The binder covered a largely hydrophobic stretch of β-strands, edged by loops and a few charged residues, on a cupin 2 conserved barrel domain-containing protein.

Target sequence: MRAAGSGAASEEAAKSMNVIDPARPATHALDAMIEAPDHHAVLLENGKVRVLDTRVEPGQRTPVHAHEWPAALYVLSWSDFVRYDMHGNVLVDSRTFPARPAVGSALWGGPIGPHHVENVGSEVLHILAVEIKE

The starting design was a 67-residue minibinder with two helices and a C-terminal tail.

Starting sequence: NITPKEFAAVMKKITKPMKKIGKLVRKRDAKGAKELTPADAAKAEKYQLQAEELSKQIEIVPNLIGL

All structures and effects on binding were computed with a model rather than measured.

Trial 1 made L67->Y, and the variant was predicted to bind about as well as the start. The terminal leucine had nestled among target residues including V117, L125 and I127, its backbone hydrogen-bonded to target H65 and H115. Tyrosine made no lasting contact, and binder residues 59 to 61 also lost interactions. The contacts did not explain why this cost so little. Leucine stayed.

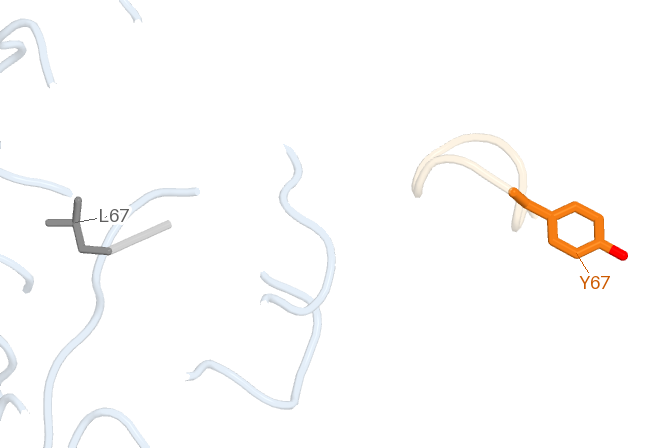
L67->Y, with the old binder laid onto the new pose, the old side chain gray and the new orange; target residues, otherwise blue, are too distant to appear. Only one of the repeated predictions is pictured each time, with dashes for its possible hydrogen bonds; the discussion ignores those that don't recur across predictions.

In trial 2, M18->F gave far lower predicted affinity than the start. From the first helix, methionine had reached target A72, L73, Y74, L128 and V130. The variant could not be placed reliably on the target, perhaps because a rigid ring could not follow a space suited to a flexible chain.

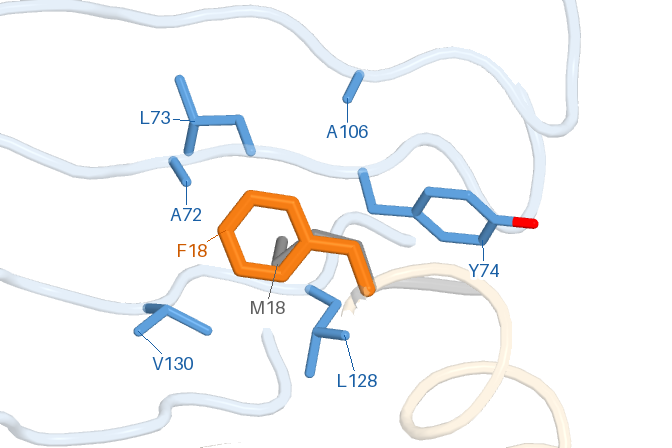
M18->F, laid onto the earlier pose, with target A72, L73, Y74, L128 and V130.

In trial 3, A51->V appeared to raise the computed affinity. Alanine, in the second helix, had made no persistent contact, whereas valine touched target V130. Its two extra methyl groups probably filled a hydrophobic gap. This became the best design so far.

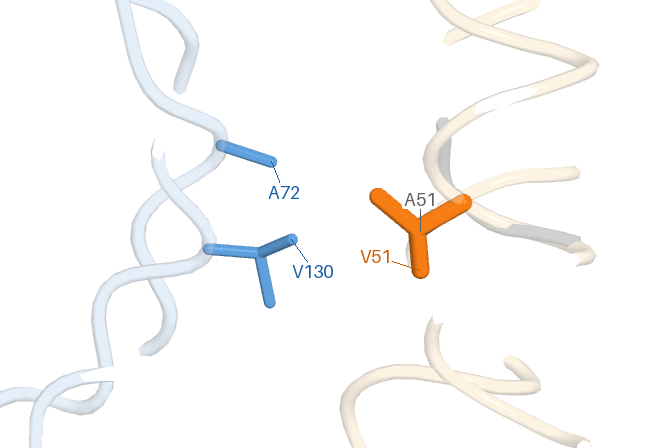
A51->V with target A72 and V130.

When introduced in trial 4, S55->N greatly impaired predicted binding. Both side chains lay against target W108 and I132 from the second helix, but binder E52 lost its contact with the latter. That small change hardly explained the penalty, though the larger amide may have been difficult to bury between hydrophobic residues.

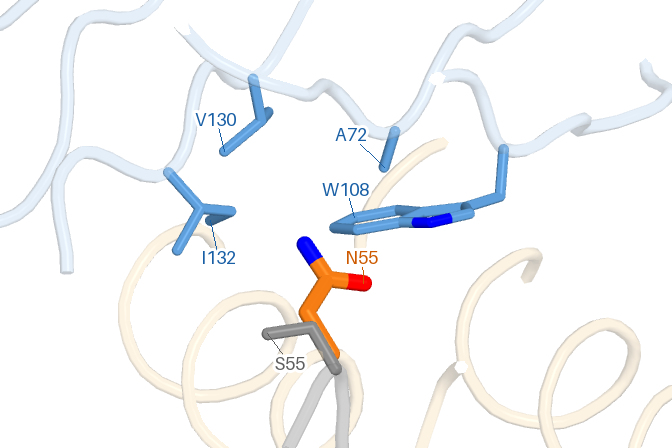
S55->N with target A72, W108, V130 and I132.

Carrying E35->L in trial 5, the binder was essentially unchanged in modelled binding. Glutamate, in the loop between the helices, had no stable partner. Leucine reached target M17, but this nonpolar contact brought no evident benefit and the mutation was not kept.

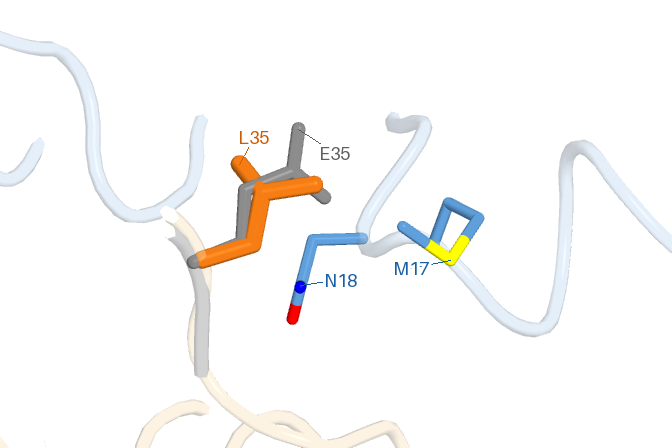
E35->L with target M17 and N18.

All told, the E35->D variant of trial 6 was predicted to bind much like the best design so far. The mutation shortened the loop side chain while preserving its charge, and neither acid engaged the target consistently.

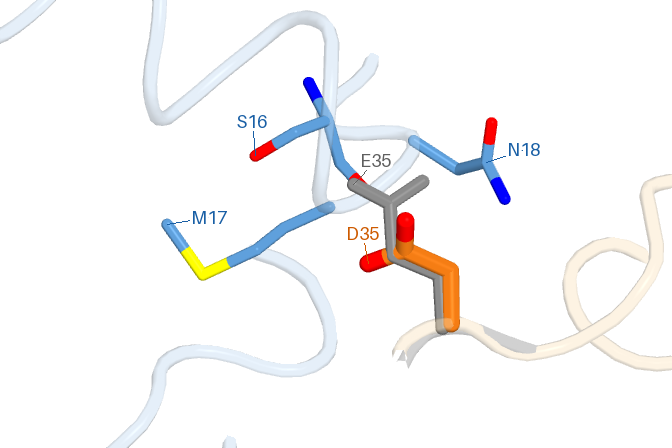
E35->D with target S16, M17 and N18.

For Q48->A, in trial 7, the predicted interface was better. Glutamine in the second helix had rested on target L44, V49 and V51, whereas alanine met target V130. Binder L36, E45 and L49 gained contacts with target L43, L44 and K48, respectively, although binder L67 left target I127. Removing a polar amide from a hydrophobic patch plausibly let the helix settle. The mutation was carried forward with A51->V.

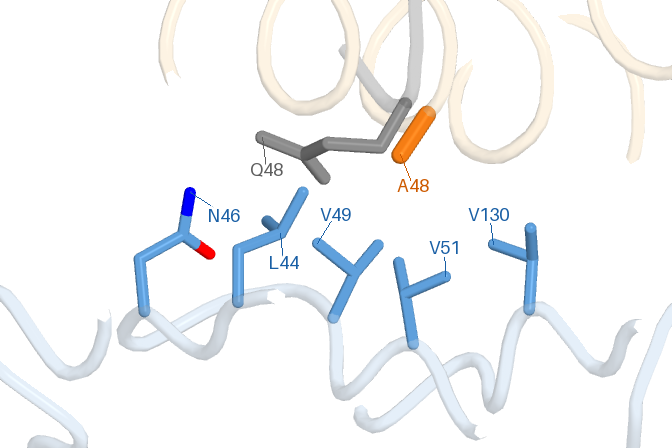
Q48->A with target L44, V49, V51 and V130.

Trial 8, I21->K, left computed affinity far below that of the best design so far. Isoleucine in the first helix had leaned on target L128, and with lysine no dependable binding arrangement emerged. The likely cause was the cost of taking a charge out of water and setting it against a nonpolar surface.

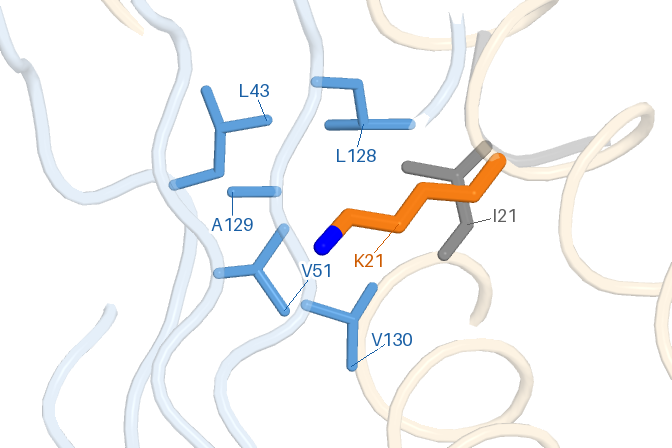
I21->K, laid onto the earlier pose, with target L43, V51, L128 and V130.

With E45->R in trial 9, predicted affinity seemed about the same. Glutamate in the second helix had touched target L44 and hydrogen-bonded to target N46. Arginine retained only the first contact, with small gains and losses elsewhere, suggesting that the side chain's carbon stem mattered more than its charge. Glutamate stayed.

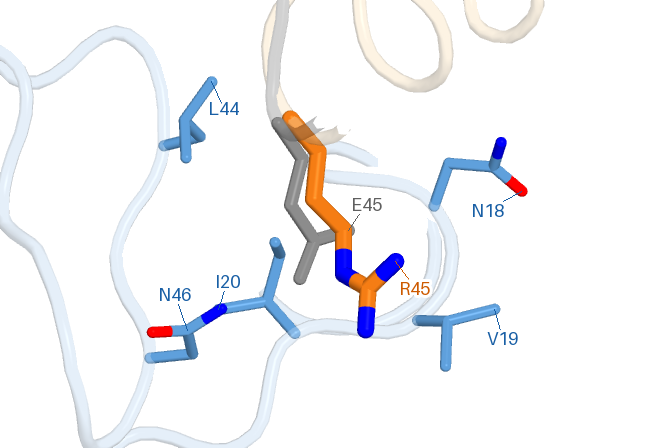
E45->R with target N18, L44 and N46.

Introduced in trial 10, A41->L had little effect on modelled binding. Alanine in the second helix had touched target N18, and leucine extended to target L44 as well. However, binder L36 and A48 parted from target L43 and V130, so gain and loss may have cancelled. The mutation was set aside.

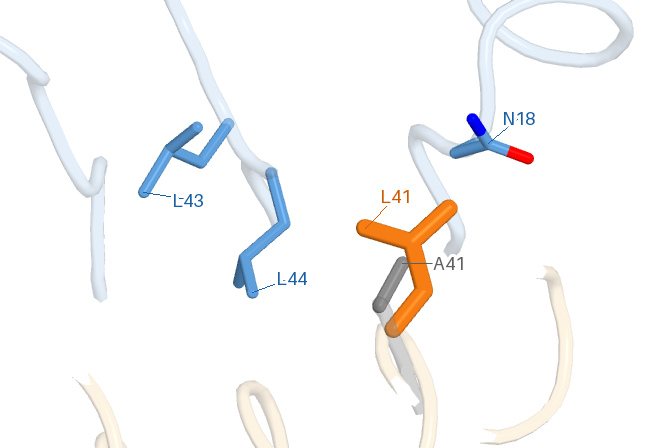
A41->L with target N18, L43 and L44.

Bearing F7->L in trial 11, the binder roughly matched the best design so far in predicted binding. The ring, early in the first helix, had lain against target W108, and leucine lost that contact. It may have been dispensable because several other binder residues also covered the tryptophan. Phenylalanine remained.

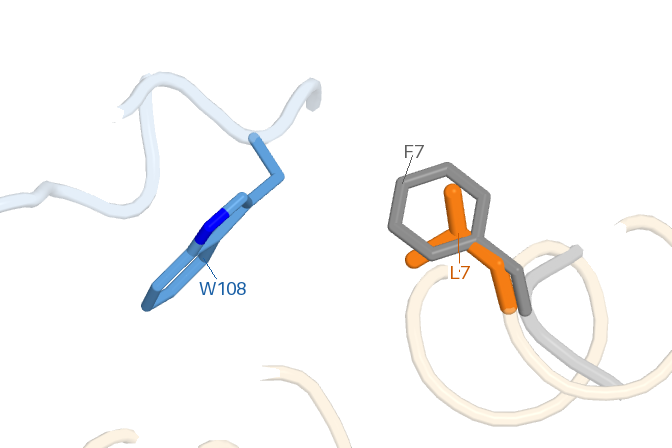
F7->L with target W108.

Overall, the E35->K variant of trial 12 was expected to bind no differently. Glutamate had only grazed target A14, M17 and N18. Lysine found no regular partner, and binder A41 lost touch with target N18. Charge at this loop position apparently counted for little.

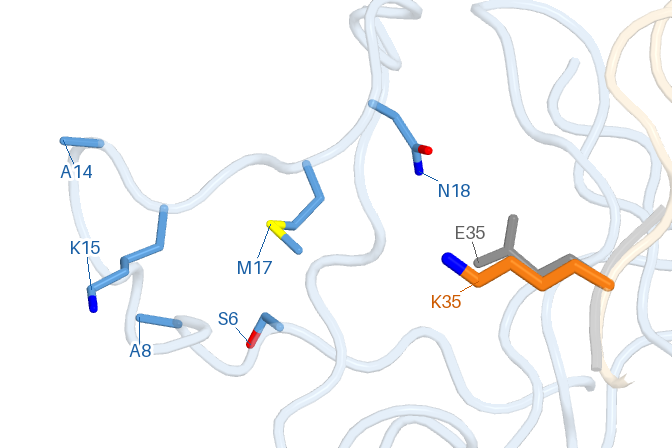
E35->K with target A14, K15, M17 and N18.

For I58->L, in trial 13, the interface was predicted to bind better. Both isomers sat against target W108 near the start of the tail. With leucine, three contacts seen in the starting design returned: the backbone of binder E59 hydrogen-bonded to target W108, and binder I60 and L67 met target P70 and I127. Moving the side chain's branch away from the backbone may have helped the tail lie along the target. The mutation joined the two already kept.

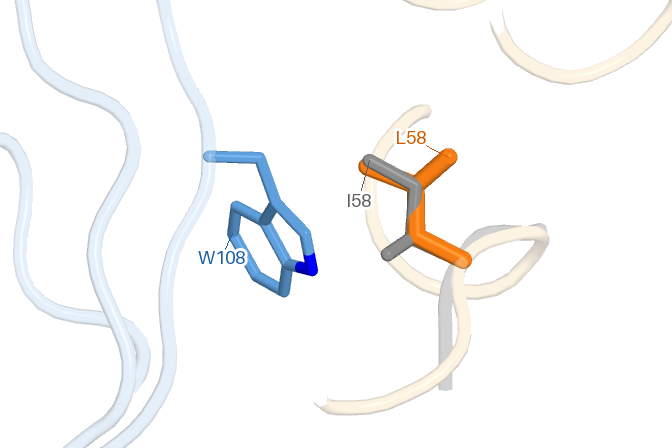
I58->L with target W108.

In trial 14, L67->A gave computed affinity similar to that of the best design so far. Alanine preserved the backbone hydrogen bonds to target H65 and H115 and contact with target V117, but lost target T54, L125 and I127. Together with the tyrosine result, this suggested that the terminal side chain contributed little despite its many neighbours. Leucine again stayed.

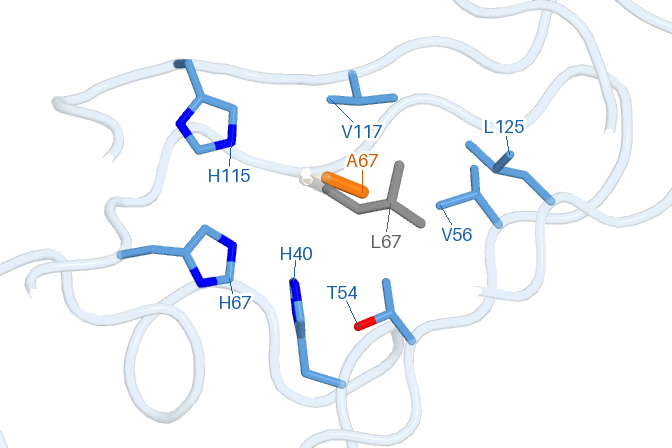
L67->A with target T54, H115, V117 and L125.

In trial 15, I14->W appeared to lower predicted affinity. Isoleucine in the first helix had merely brushed target A72, while tryptophan pressed against target A72, A106, L107 and W108. Binder V25 gained a contact, but binder F7, M11 and A48 lost theirs with target W108, A106 and V130, respectively. The bulky ring probably disturbed the surrounding packing.

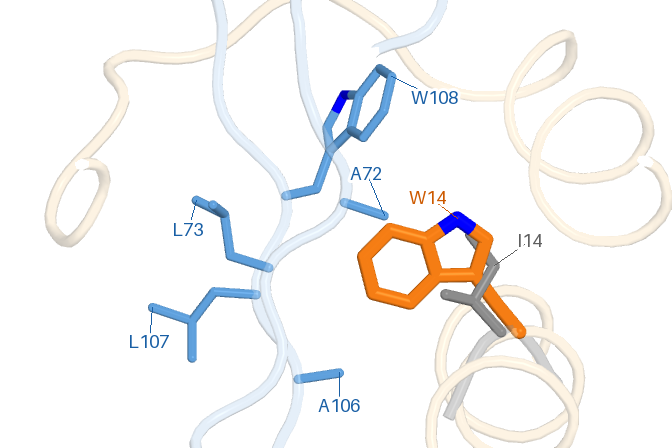
I14->W with target A72, A106, L107 and W108.

When introduced again in trial 16, now alongside binder L58, E35->K had no appreciable effect on modelled binding. Glutamate's glancing contacts with target S16, M17 and N18 disappeared, while binder V25 reached target L76. The loop position again seemed indifferent to charge, and glutamate was retained.

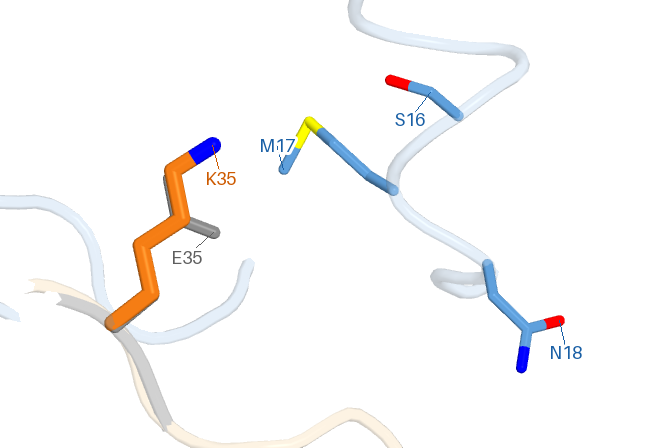
E35->K with target S16, M17 and N18.

Carrying A48->L in trial 17, the binder was about level with the best design so far in predicted binding. Leucine added target L44 and V51 to alanine's partners, target V49 and V130. Elsewhere, binder S55 gained target I132, but binder M18 lost target L128 and binder E45 lost target L44 and N46. Since a larger residue was tolerated, the original glutamine's drawback was probably polarity more than size. Alanine stayed.

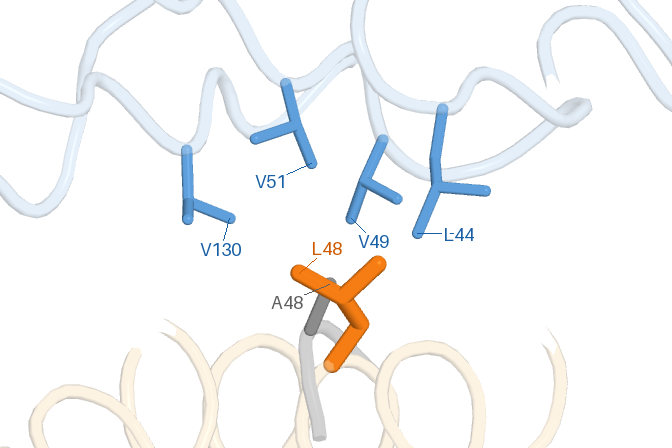
A48->L with target L44, V49, V51 and V130.

On balance, the E52->K variant of trial 18 was predicted to bind no differently. Glutamate in the second helix had contacted target K48, V49 and I132, close to the like charge of target E134. Lysine kept that packing, formed a salt bridge with target E134 and hydrogen-bonded to the backbone of target K133. Competition from water, or the nearby target K48, may have offset these gains. The mutation was not adopted.

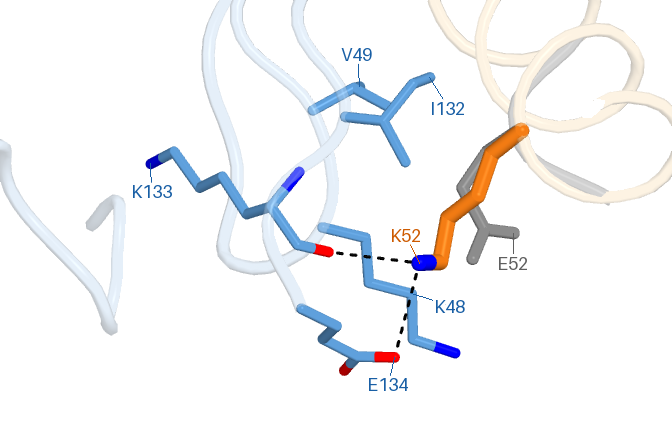
E52->K with target K48, I132, K133 and E134.

For I14->H, in trial 19, the modelled interface bound worse. Like isoleucine, histidine only skimmed target A72, and it also grazed target A106. Binder T15 and S55 gained contacts, while binder A48, I60 and I65 lost theirs with target V130, P70 and I127. With tryptophan also unfavorable, the position seemed to suit an aliphatic chain better than an aromatic ring.

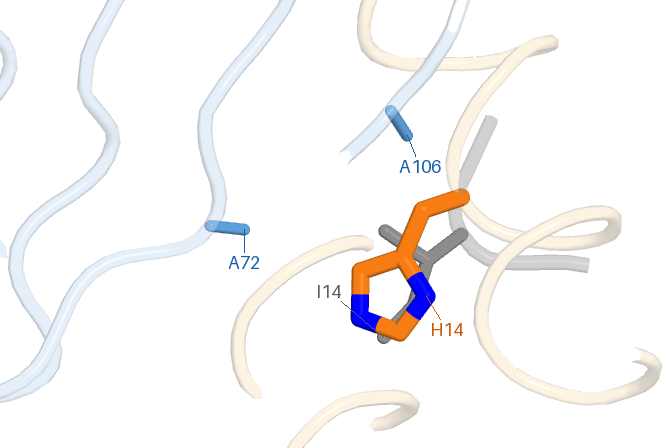
I14->H with target A72 and A106.

The best design overall combined Q48->A, A51->V and I58->L. Its interface was modelled with confidence, and it was predicted to bind far better than the start.

Final sequence: NITPKEFAAVMKKITKPMKKIGKLVRKRDAKGAKELTPADAAKAEKYALQVEELSKQLEIVPNLIGL

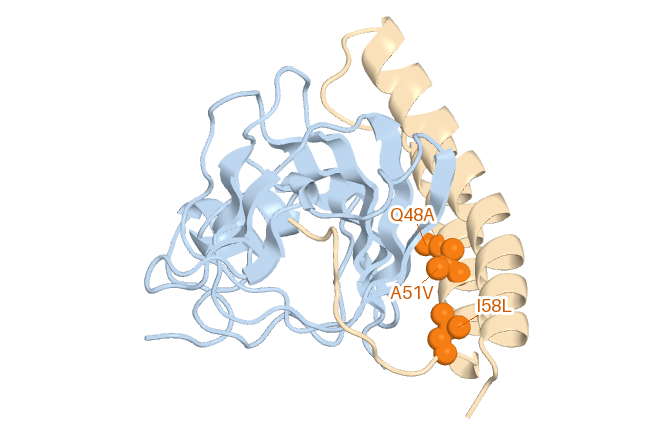
The final complex, with the target pale blue, the binder pale orange and the side chains changed by Q48->A, A51->V and I58->L as orange spheres.

The predictions favored a binder that met this target's hydrophobic strands with well-fitted nonpolar side chains. In the first helix, that meant flexible M18 and aliphatic I21 over the patch around target L128, with isoleucine at position 14. In the second, it meant alanine or leucine at 48, valine at 51 against target V130, and a small serine at 55. In the tail, leucine at 58 was preferred against target W108, beside backbone hydrogen bonds to target W108 and G110. The changes to avoid were aromatic rings at binder positions 14 and 18, lysine at 21 and asparagine at 55. Binder positions 7, 35, 41, 45, 52 and 67 tolerated the mutations tried, and extra contacts there, even a salt bridge, brought no predicted gain.